# Designing a minibinder against a DUF5655 domain-containing protein

The target is a DUF5655 domain-containing protein from Flavobacteriales.

Target sequence: MKEENVNKLNALFSNLKSENQKLKESLEKKKSEDDLFIEGFKTLCKNFIDPKMQEFRRMLRQNGFGCKISFNEEIKNGLGINSQTNIKLQISRNVDSNFYTNDKFPHIMFVADKNLKRIVVHQDTIFQNGTGTAASKEKTYTLENLHEDDVEKEILESIENILVNK

Starting binder sequence: GPLDAPPLIAEFERLIAEHRPKFQRIYEENGGTKQYYQFRDFALELPDFKERGAPAEKFAELLAFFKEFLARN

In silico complex, binder last:
């Protein structure tokens, strides 16, 4: 084999190794950024969202409504992400309701979308529409711009939509 | 009758006290996790239903679900 062709082939292999290393570094960076976002979301839940949900839970229960707060972690299957990390407040018209069954309850969720690096506020007001899902609109926040006042407002709007606008 | 609330409440309280240190450690080390929030929900339900004077059947129902949760975690 001519020396110049050996040199061309070696350069090709060197370039391929460099490209593979750059790809590996990019994937590691994305994973680290996703992990930091999820940890930031958990911190926000602990410091702001959950305490506000607890305030509403106490008031709802004192007035005869059932309420459950749950935290759900990301679930993956062989096809990708099956469900996203979230904190959820469920509401029932009966304080004695069993939230541990498979029954559906209207709710508000704060969902961590790690691909967008945003928190998505979602509500399901099934009492307004019988058994269907009613998503009136979705608002998004960053970790930095979701404040206590925003959390309170979002929960209150959801309670109104669930209870008042049957 | 065959169901009395006081023994059910006592068993529930005993299990909460026995398992609380584990879930408190999870909270302190990892922040909010599914297991912490689920444990806390059960630990809050008991005093709420006690205050309202719930029937023994409600405490039996909750205790069964709580025991199932503890067995998985």
């Amino acid at each position: 084999m001519k020396e110049e062709n050996v040199n061309k082939l070696n350069a090709l292999f060197s370039n391929l190794k460099s490209e593979n290393q750059k790809l590996k570094e990019s994937l590691e960076k994305k994973k680290s950024e996703d992990d930091l976002f999820i940890e930031g979301f958990k911190t926000l839940c602990k410091n702001f969202i959950d305490p506000k949900m607890q305030e509403f839970r106490r008031m709802l229960r004192q007035n005869g409504f059932g309420c459950k707060i749950s935290f759900n972690e990301e679930i993956k299957n062989g096809l990708g992400i099956n469900s996203q990390t979230n904190i959820k407040l469920q509401i029932s018209r009966n304080v004695d309701s069993n939230f541990y069954t498979n029954d559906k309850f209207p709710h508000i969720m704060f969902v961590a979308d790690k691909n967008l690096k945003r928190i998505v506020v979602h509500q399901d007001t099934i009492f307004q529409n019988g058994t269907g899902t009613a998503a009136s609109k979705e608002k998004t926040y960053t970790l930095e711009n979701l404040h206590e006042d925003d959390v309170e407002k979002e929960i209150l709007e959801s309670i109104e939509n669930i209870l008042v606008n049957k | 009758g065959p169901l009395d609330a006081p023994p059910l409440i006592a068993e529930f309280e005993r299990l909460i006290a026995e398992h609380r240190p584990k879930f408190q450690r999870i909270y302190e080390e990892n922040g909010g996790t599914k297991q912490y929030y689920q444990f806390r929900d059960f630990a809050l339900e008991l005093p709420d239903f006690k205050e309202r004077g719930a029937p023994a059947e409600k405490f039996a129902e909750l205790l069964a679900f709580f025991k199932e949760f503890l067995a998985r975690n």

All structures and binding effects here are model predictions, so experiments might show something different.

## The binder's loop and second helix

Trial 1 makes the mutation G32→P in the loop before the binder's second helix. The variant shows far poorer predicted binding than the starting design, which remains the current lead. G32 only grazes target K42 and F71, and with proline the binder cannot be placed reliably on the target. Proline restricts a backbone that glycine leaves flexible, but the contacts do not explain why that is costly in this sequence.

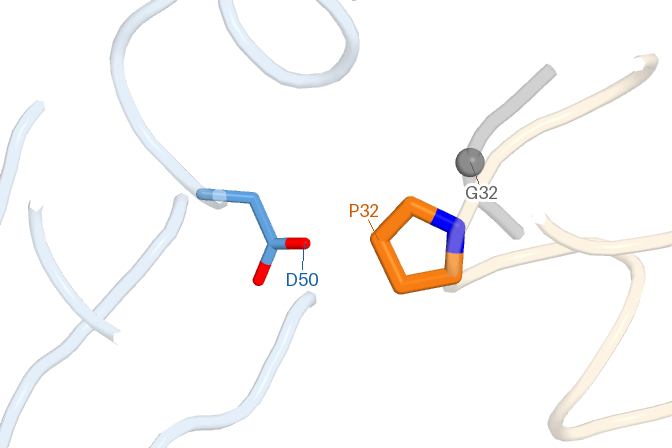
The binder's G32→P mutation is shown with the old residue in gray, the new one in orange and target D50 in blue. Only one of the repeated predictions is pictured each time, with dashes for its possible hydrogen bonds; only those that persist from model to model count as bonds in the text.

Trial 2 tests R52→Y at the far end of the second helix. The prediction is that it may render the binder less potent at binding than the current lead. R52 rests against target V95 and lies near the like charge of target R61. Tyrosine removes that repulsion, yet no dependable complex emerges. Perhaps the site cannot accommodate a broad, rigid ring.

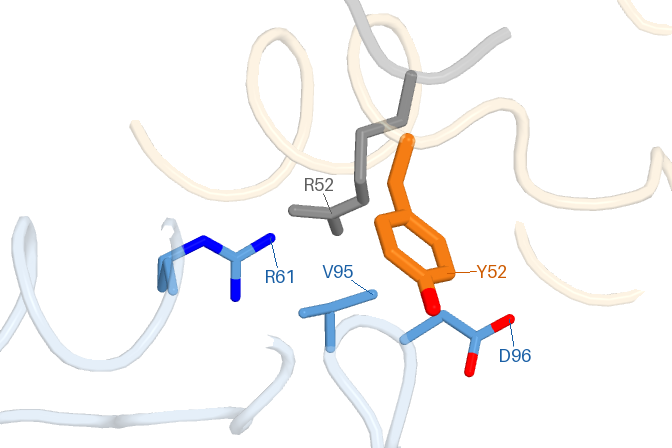
The binder's R52→Y mutation is shown with target R61, V95 and D96.

Trial 3 introduces R40→Y in the same helix. It seems from the modelling that this variant binds far less strongly than the current lead. R40 forms a salt bridge with target D50 and lies against target Q54. Tyrosine has no positive charge to offer the aspartate, which may be part of why the binder's position becomes uncertain.

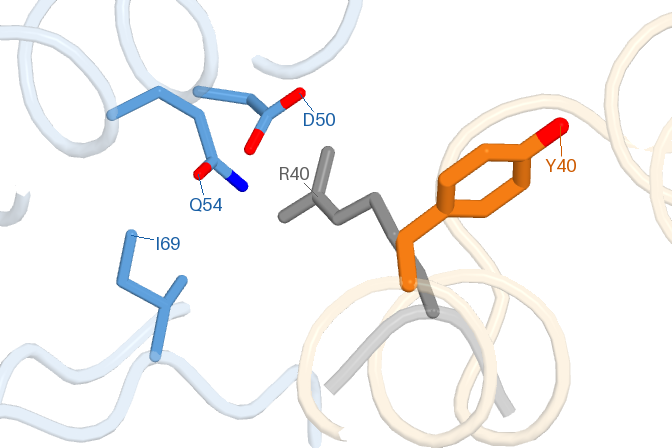
The binder's R40→Y mutation is shown with target D50, Q54 and I69.

Trial 4 makes E45→G, midway along the second helix. For this variant, predicted binding probably persists about unchanged, and the mutation is not kept. E45 only brushes target R57 and Y100, and glycine retains a faint contact with R57. The glutamate apparently contributes little on balance.

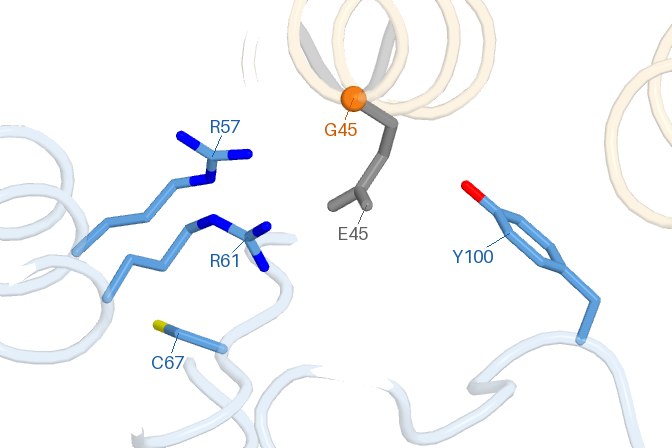
The binder's E45→G mutation is shown with target R57, R61, C67 and Y100.

Trial 5 tries E45→R. With this mutation, the binder is predicted to hold the target more firmly, and the variant becomes the current lead. Where glutamate made only glancing contact, arginine hydrogen-bonds to the backbone of target S97. There are costs: R45 sits near the positive target R61, binder F49 loses its contact with target D96, and binder K58 loses its hydrogen bond to that residue's backbone. Since simply removing the glutamate changes little, the gain plausibly comes from arginine's reach and its ability to donate hydrogen bonds.

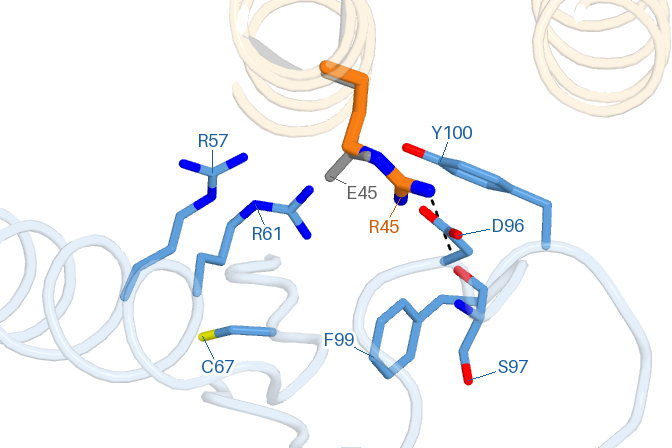
The binder's E45→R mutation is shown with target R57, R61, C67, D96, S97, F99 and Y100.

## The surfaces around target D50 and Y100

Trial 6 makes Y37→A, early in the second helix. Following this mutation, the target is expected to be bound far worse than by the current lead. Y37 lies across target D50 in a helix and target I69, S70, F71 and I87 in the strands. Alanine's methyl group cannot cover this largely nonpolar patch, and the variant has no well-defined binding mode. The ring likely acts as an anchor.

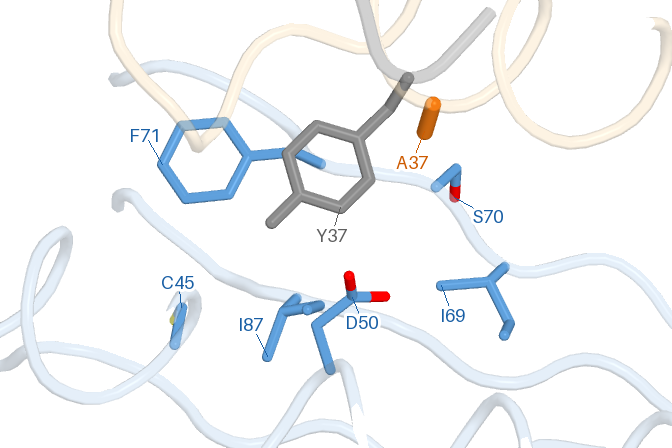
The Y37→A variant is laid onto the earlier design's pose, with target C45, D50, I69, S70, F71 and I87.

Trial 7 tests D41→Q, one helical turn along. The variant shows far poorer computed binding than the current lead. D41 sits against target K68 and hydrogen-bonds to target Y100, whereas the glutamine variant cannot be positioned with confidence. Glutamine can also form hydrogen bonds, but it is longer and neutral. A short, negative side chain may better suit this spot beside a lysine.

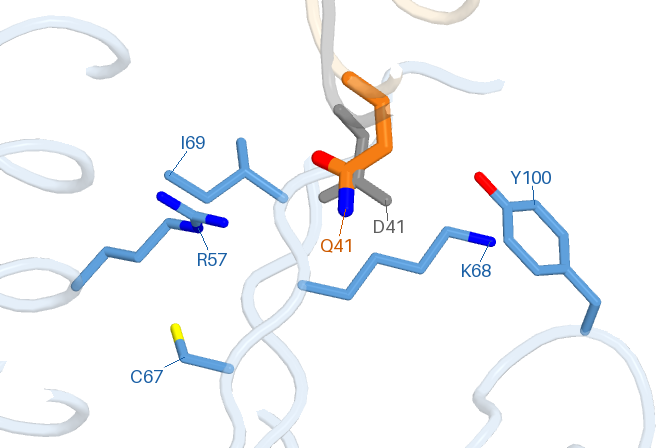
The binder's D41→Q mutation is shown with target R57, C67, K68, I69 and Y100.

Trial 8 moves to the third helix with L62→A. According to the model, this may render the binder less potent than the current lead. L62 only skims target Y100, and alanine makes no consistent contact. So small a difference hardly explains the result. The leucine may instead support the packing of the binder's own helices.

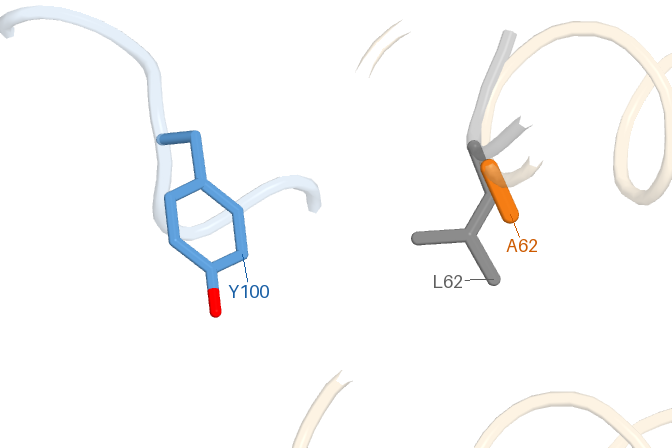
The binder's L62→A mutation is shown with target Y100.

Trial 9 returns to the second helix with R40→M. In the prediction, this variant seems to bind less strongly than the current lead. Methionine is long and flexible but uncharged, and it keeps neither the salt bridge to target D50 nor the contact with target Q54. Elsewhere, binder Y37 loses touch with target I69, and binder R52 loses a salt bridge that it makes to target D96 in the current lead. Length alone appears not to replace arginine.

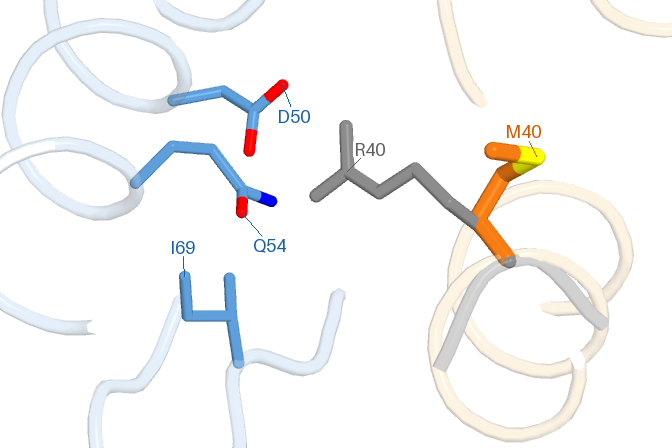
The binder's R40→M mutation is shown with target D50, Q54 and I69.

Trial 10 makes F42→R, also in the second helix. For this variant, modelled binding probably deteriorates sharply relative to the current lead. Binder F42 leans on target Y100, one aromatic ring against another. With arginine, no trustworthy arrangement of the complex is found. A likely reason is that a charged group, which is costly to shield from water, replaces a nonpolar surface.

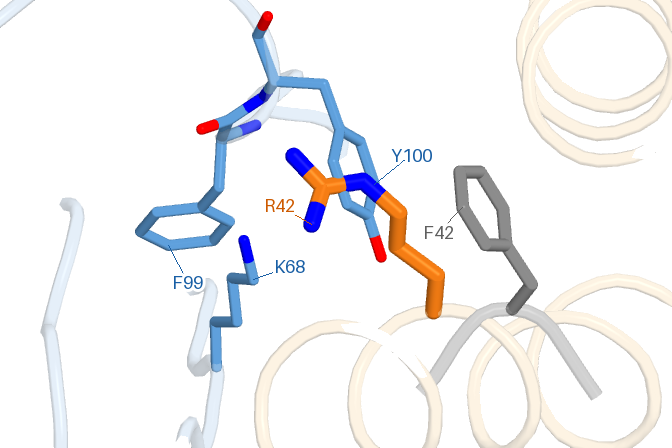
The F42→R variant is laid onto the earlier design's pose, with target K68, F99 and Y100.

Trial 11 tests R40→S. With serine, the binder is predicted to hold the target less firmly than the current lead does. The short side chain keeps no lasting contact with target D50 or Q54. Binder Y37 again loses target I69, and binder R45 shifts its hydrogen bond from the backbone of target S97 to that of target C67. Aromatic, flexible nonpolar and small polar replacements all fall short at position 40, which points to the salt bridge as their shared loss.

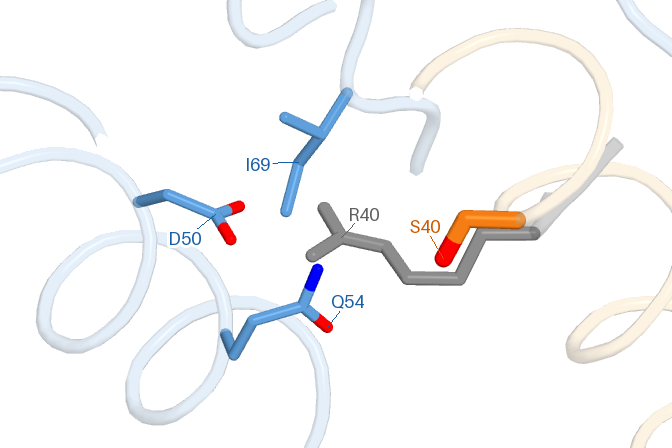
The binder's R40→S mutation is shown with target D50, Q54 and I69.

## The two ends of the second helix

Trial 12 makes D48→Y, late in the helix. Following this mutation, the target is expected to be bound much worse than by the current lead. D48 forms salt bridges with target R57 and R61 and also nestles against R61. Tyrosine removes the complementary charge and adds bulk, and the binder's placement becomes unreliable. Either change could be responsible.

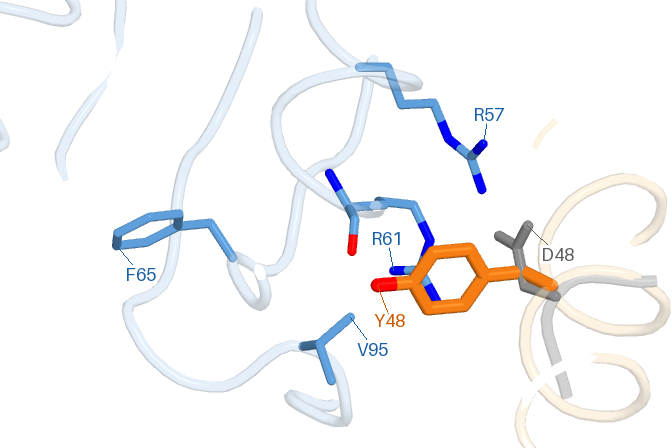
The D48→Y variant is laid onto the earlier design's pose, with target R57, R61, F65 and V95.

Trial 13 makes the loop mutation G32→P, now in a binder that carries R45. The variant shows far better predicted binding and becomes the current lead. Glycine only grazes target F71, whereas proline fits against target K42 and F71, and its backbone hydrogen-bonds to K42. Other hydrogen bonds appear between the binder's K34 backbone and target E73, binder Y37 and target D50, and binder R45 and the target's C67 backbone. Binder R52 gives up its salt bridge with target D96.

Compare this with trial 1, where the same mutation is predicted to be very harmful. The two backgrounds differ only by E45→R. One interpretation is that a stiffer loop helps only when the rest of the binder is already seated in a compatible way, although the contacts do not establish this.

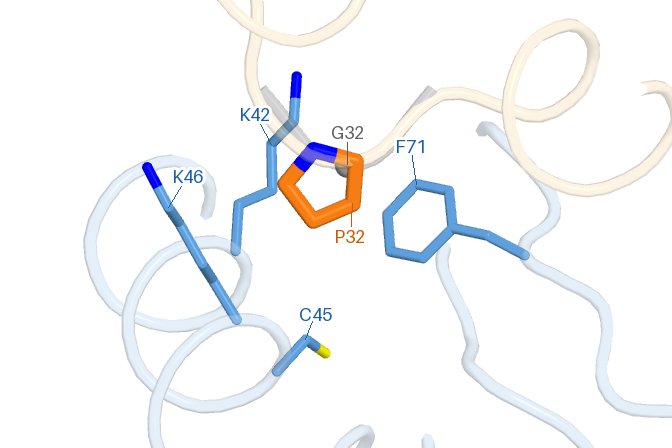
The binder's G32→P mutation is shown with target K42, C45, K46 and F71.

Trial 14 tests Q38→E, near the start of the helix. This may leave the binder about as potent as the current lead in predicted binding, and it is not kept. Q38 brushes target Y100, and glutamate adds only a faint contact with target K68, with no salt bridge. Binder K34 gains a hydrogen bond to target N72, while binder F49 loses a contact with target D96 that the current lead has regained. Position 38 seems too peripheral for this charge to matter much.

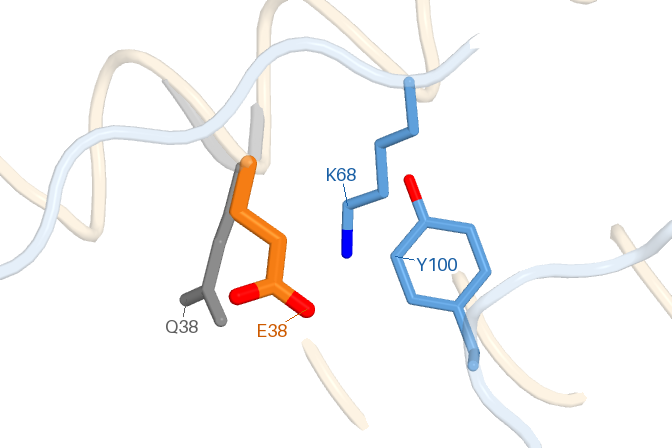
The binder's Q38→E mutation is shown with target K68 and Y100.

## The target loop around V95 and D96

Trial 15 makes R52→A. It seems from the modelling that this variant binds more strongly than the current lead, which it replaces. Arginine rests only against target V95, while alanine meets both V95 and D96. Binder D48 now also touches target V95, and binder F49 reaches target S97, although binder R45 comes near the like charge of target R57. A small side chain may let the helix end settle closer to the loop. That reading also fits the poorer result for tyrosine, albeit in an earlier background.

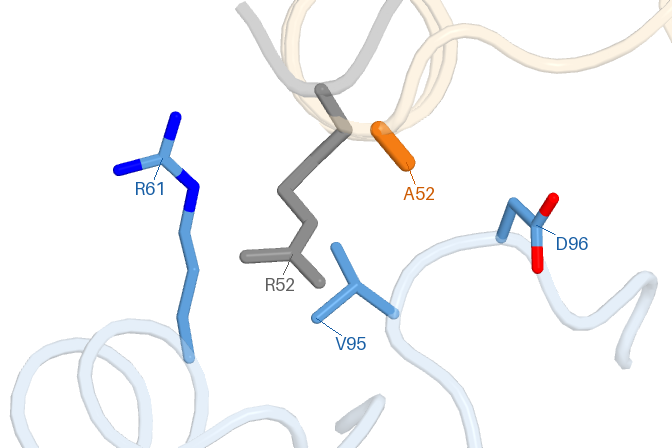
The binder's R52→A mutation is shown with target R61, V95 and D96.

Trial 16 tests F49→W, one turn back along the helix. For this variant, computed binding probably stays about level with the current lead, so phenylalanine is retained. F49 lies against target D96 and S97. Tryptophan keeps those contacts, extends to target N98 and hydrogen-bonds to the backbone of target V95. However, binder D48 loses target V95, and binder A52 and A54 lose target D96. The larger ring appears to gain contacts at its neighbours' expense.

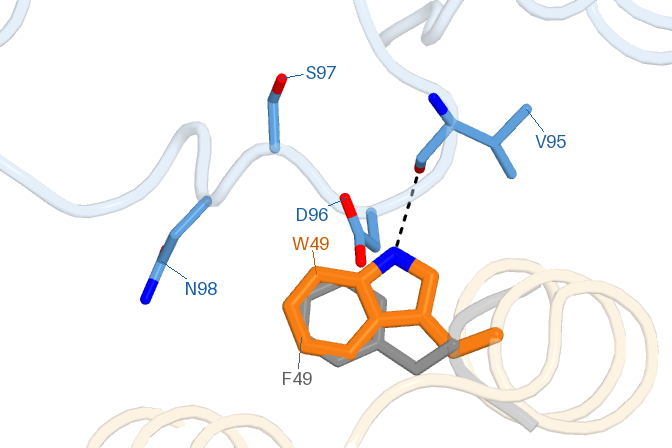
The binder's F49→W mutation is shown with target V95, D96, S97 and N98.

## The interface as a whole

The highest-ranked design carries G32→P, E45→R and R52→A. It is predicted to bind far better than the starting design, and its interface is modelled with confidence.

Final binder sequence: GPLDAPPLIAEFERLIAEHRPKFQRIYEENGPTKQYYQFRDFALRLPDFKEAGAPAEKFAELLAFFKEFLARN

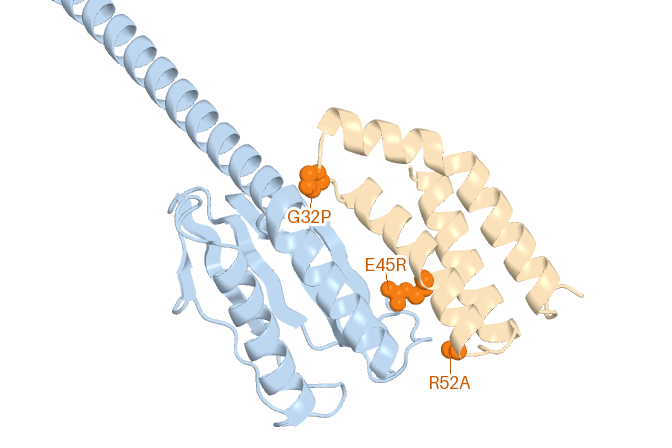
The whole final complex is shown with the target in pale blue, the binder in pale orange and the side chains that differ from the start as orange spheres.

The predictions favor a binder whose second helix carries the interface with aromatic packing and matched charges. Binder Y37 covers the patch around target I69, F71 and I87, and binder F42 meets target Y100. Position 40 calls for a long, positive side chain facing target D50. Short acidic residues suit position 41, beside target K68 and Y100, and position 48, beside target R57 and R61.

Around this core, the predictions favor arginine at binder position 45 to reach the target's backbone, a small residue at 52 against the target loop, and leucine over alanine at 62. Proline at 32 is favored with R45 present and strongly disfavored in the starting sequence, so it should be judged in context. Glutamate at 38 and tryptophan at 49 offer no clear predicted gain. The changes to avoid are removing the rings at 37 or 42, neutralizing the charges at 40, 41 or 48, and placing a bulky ring at 52.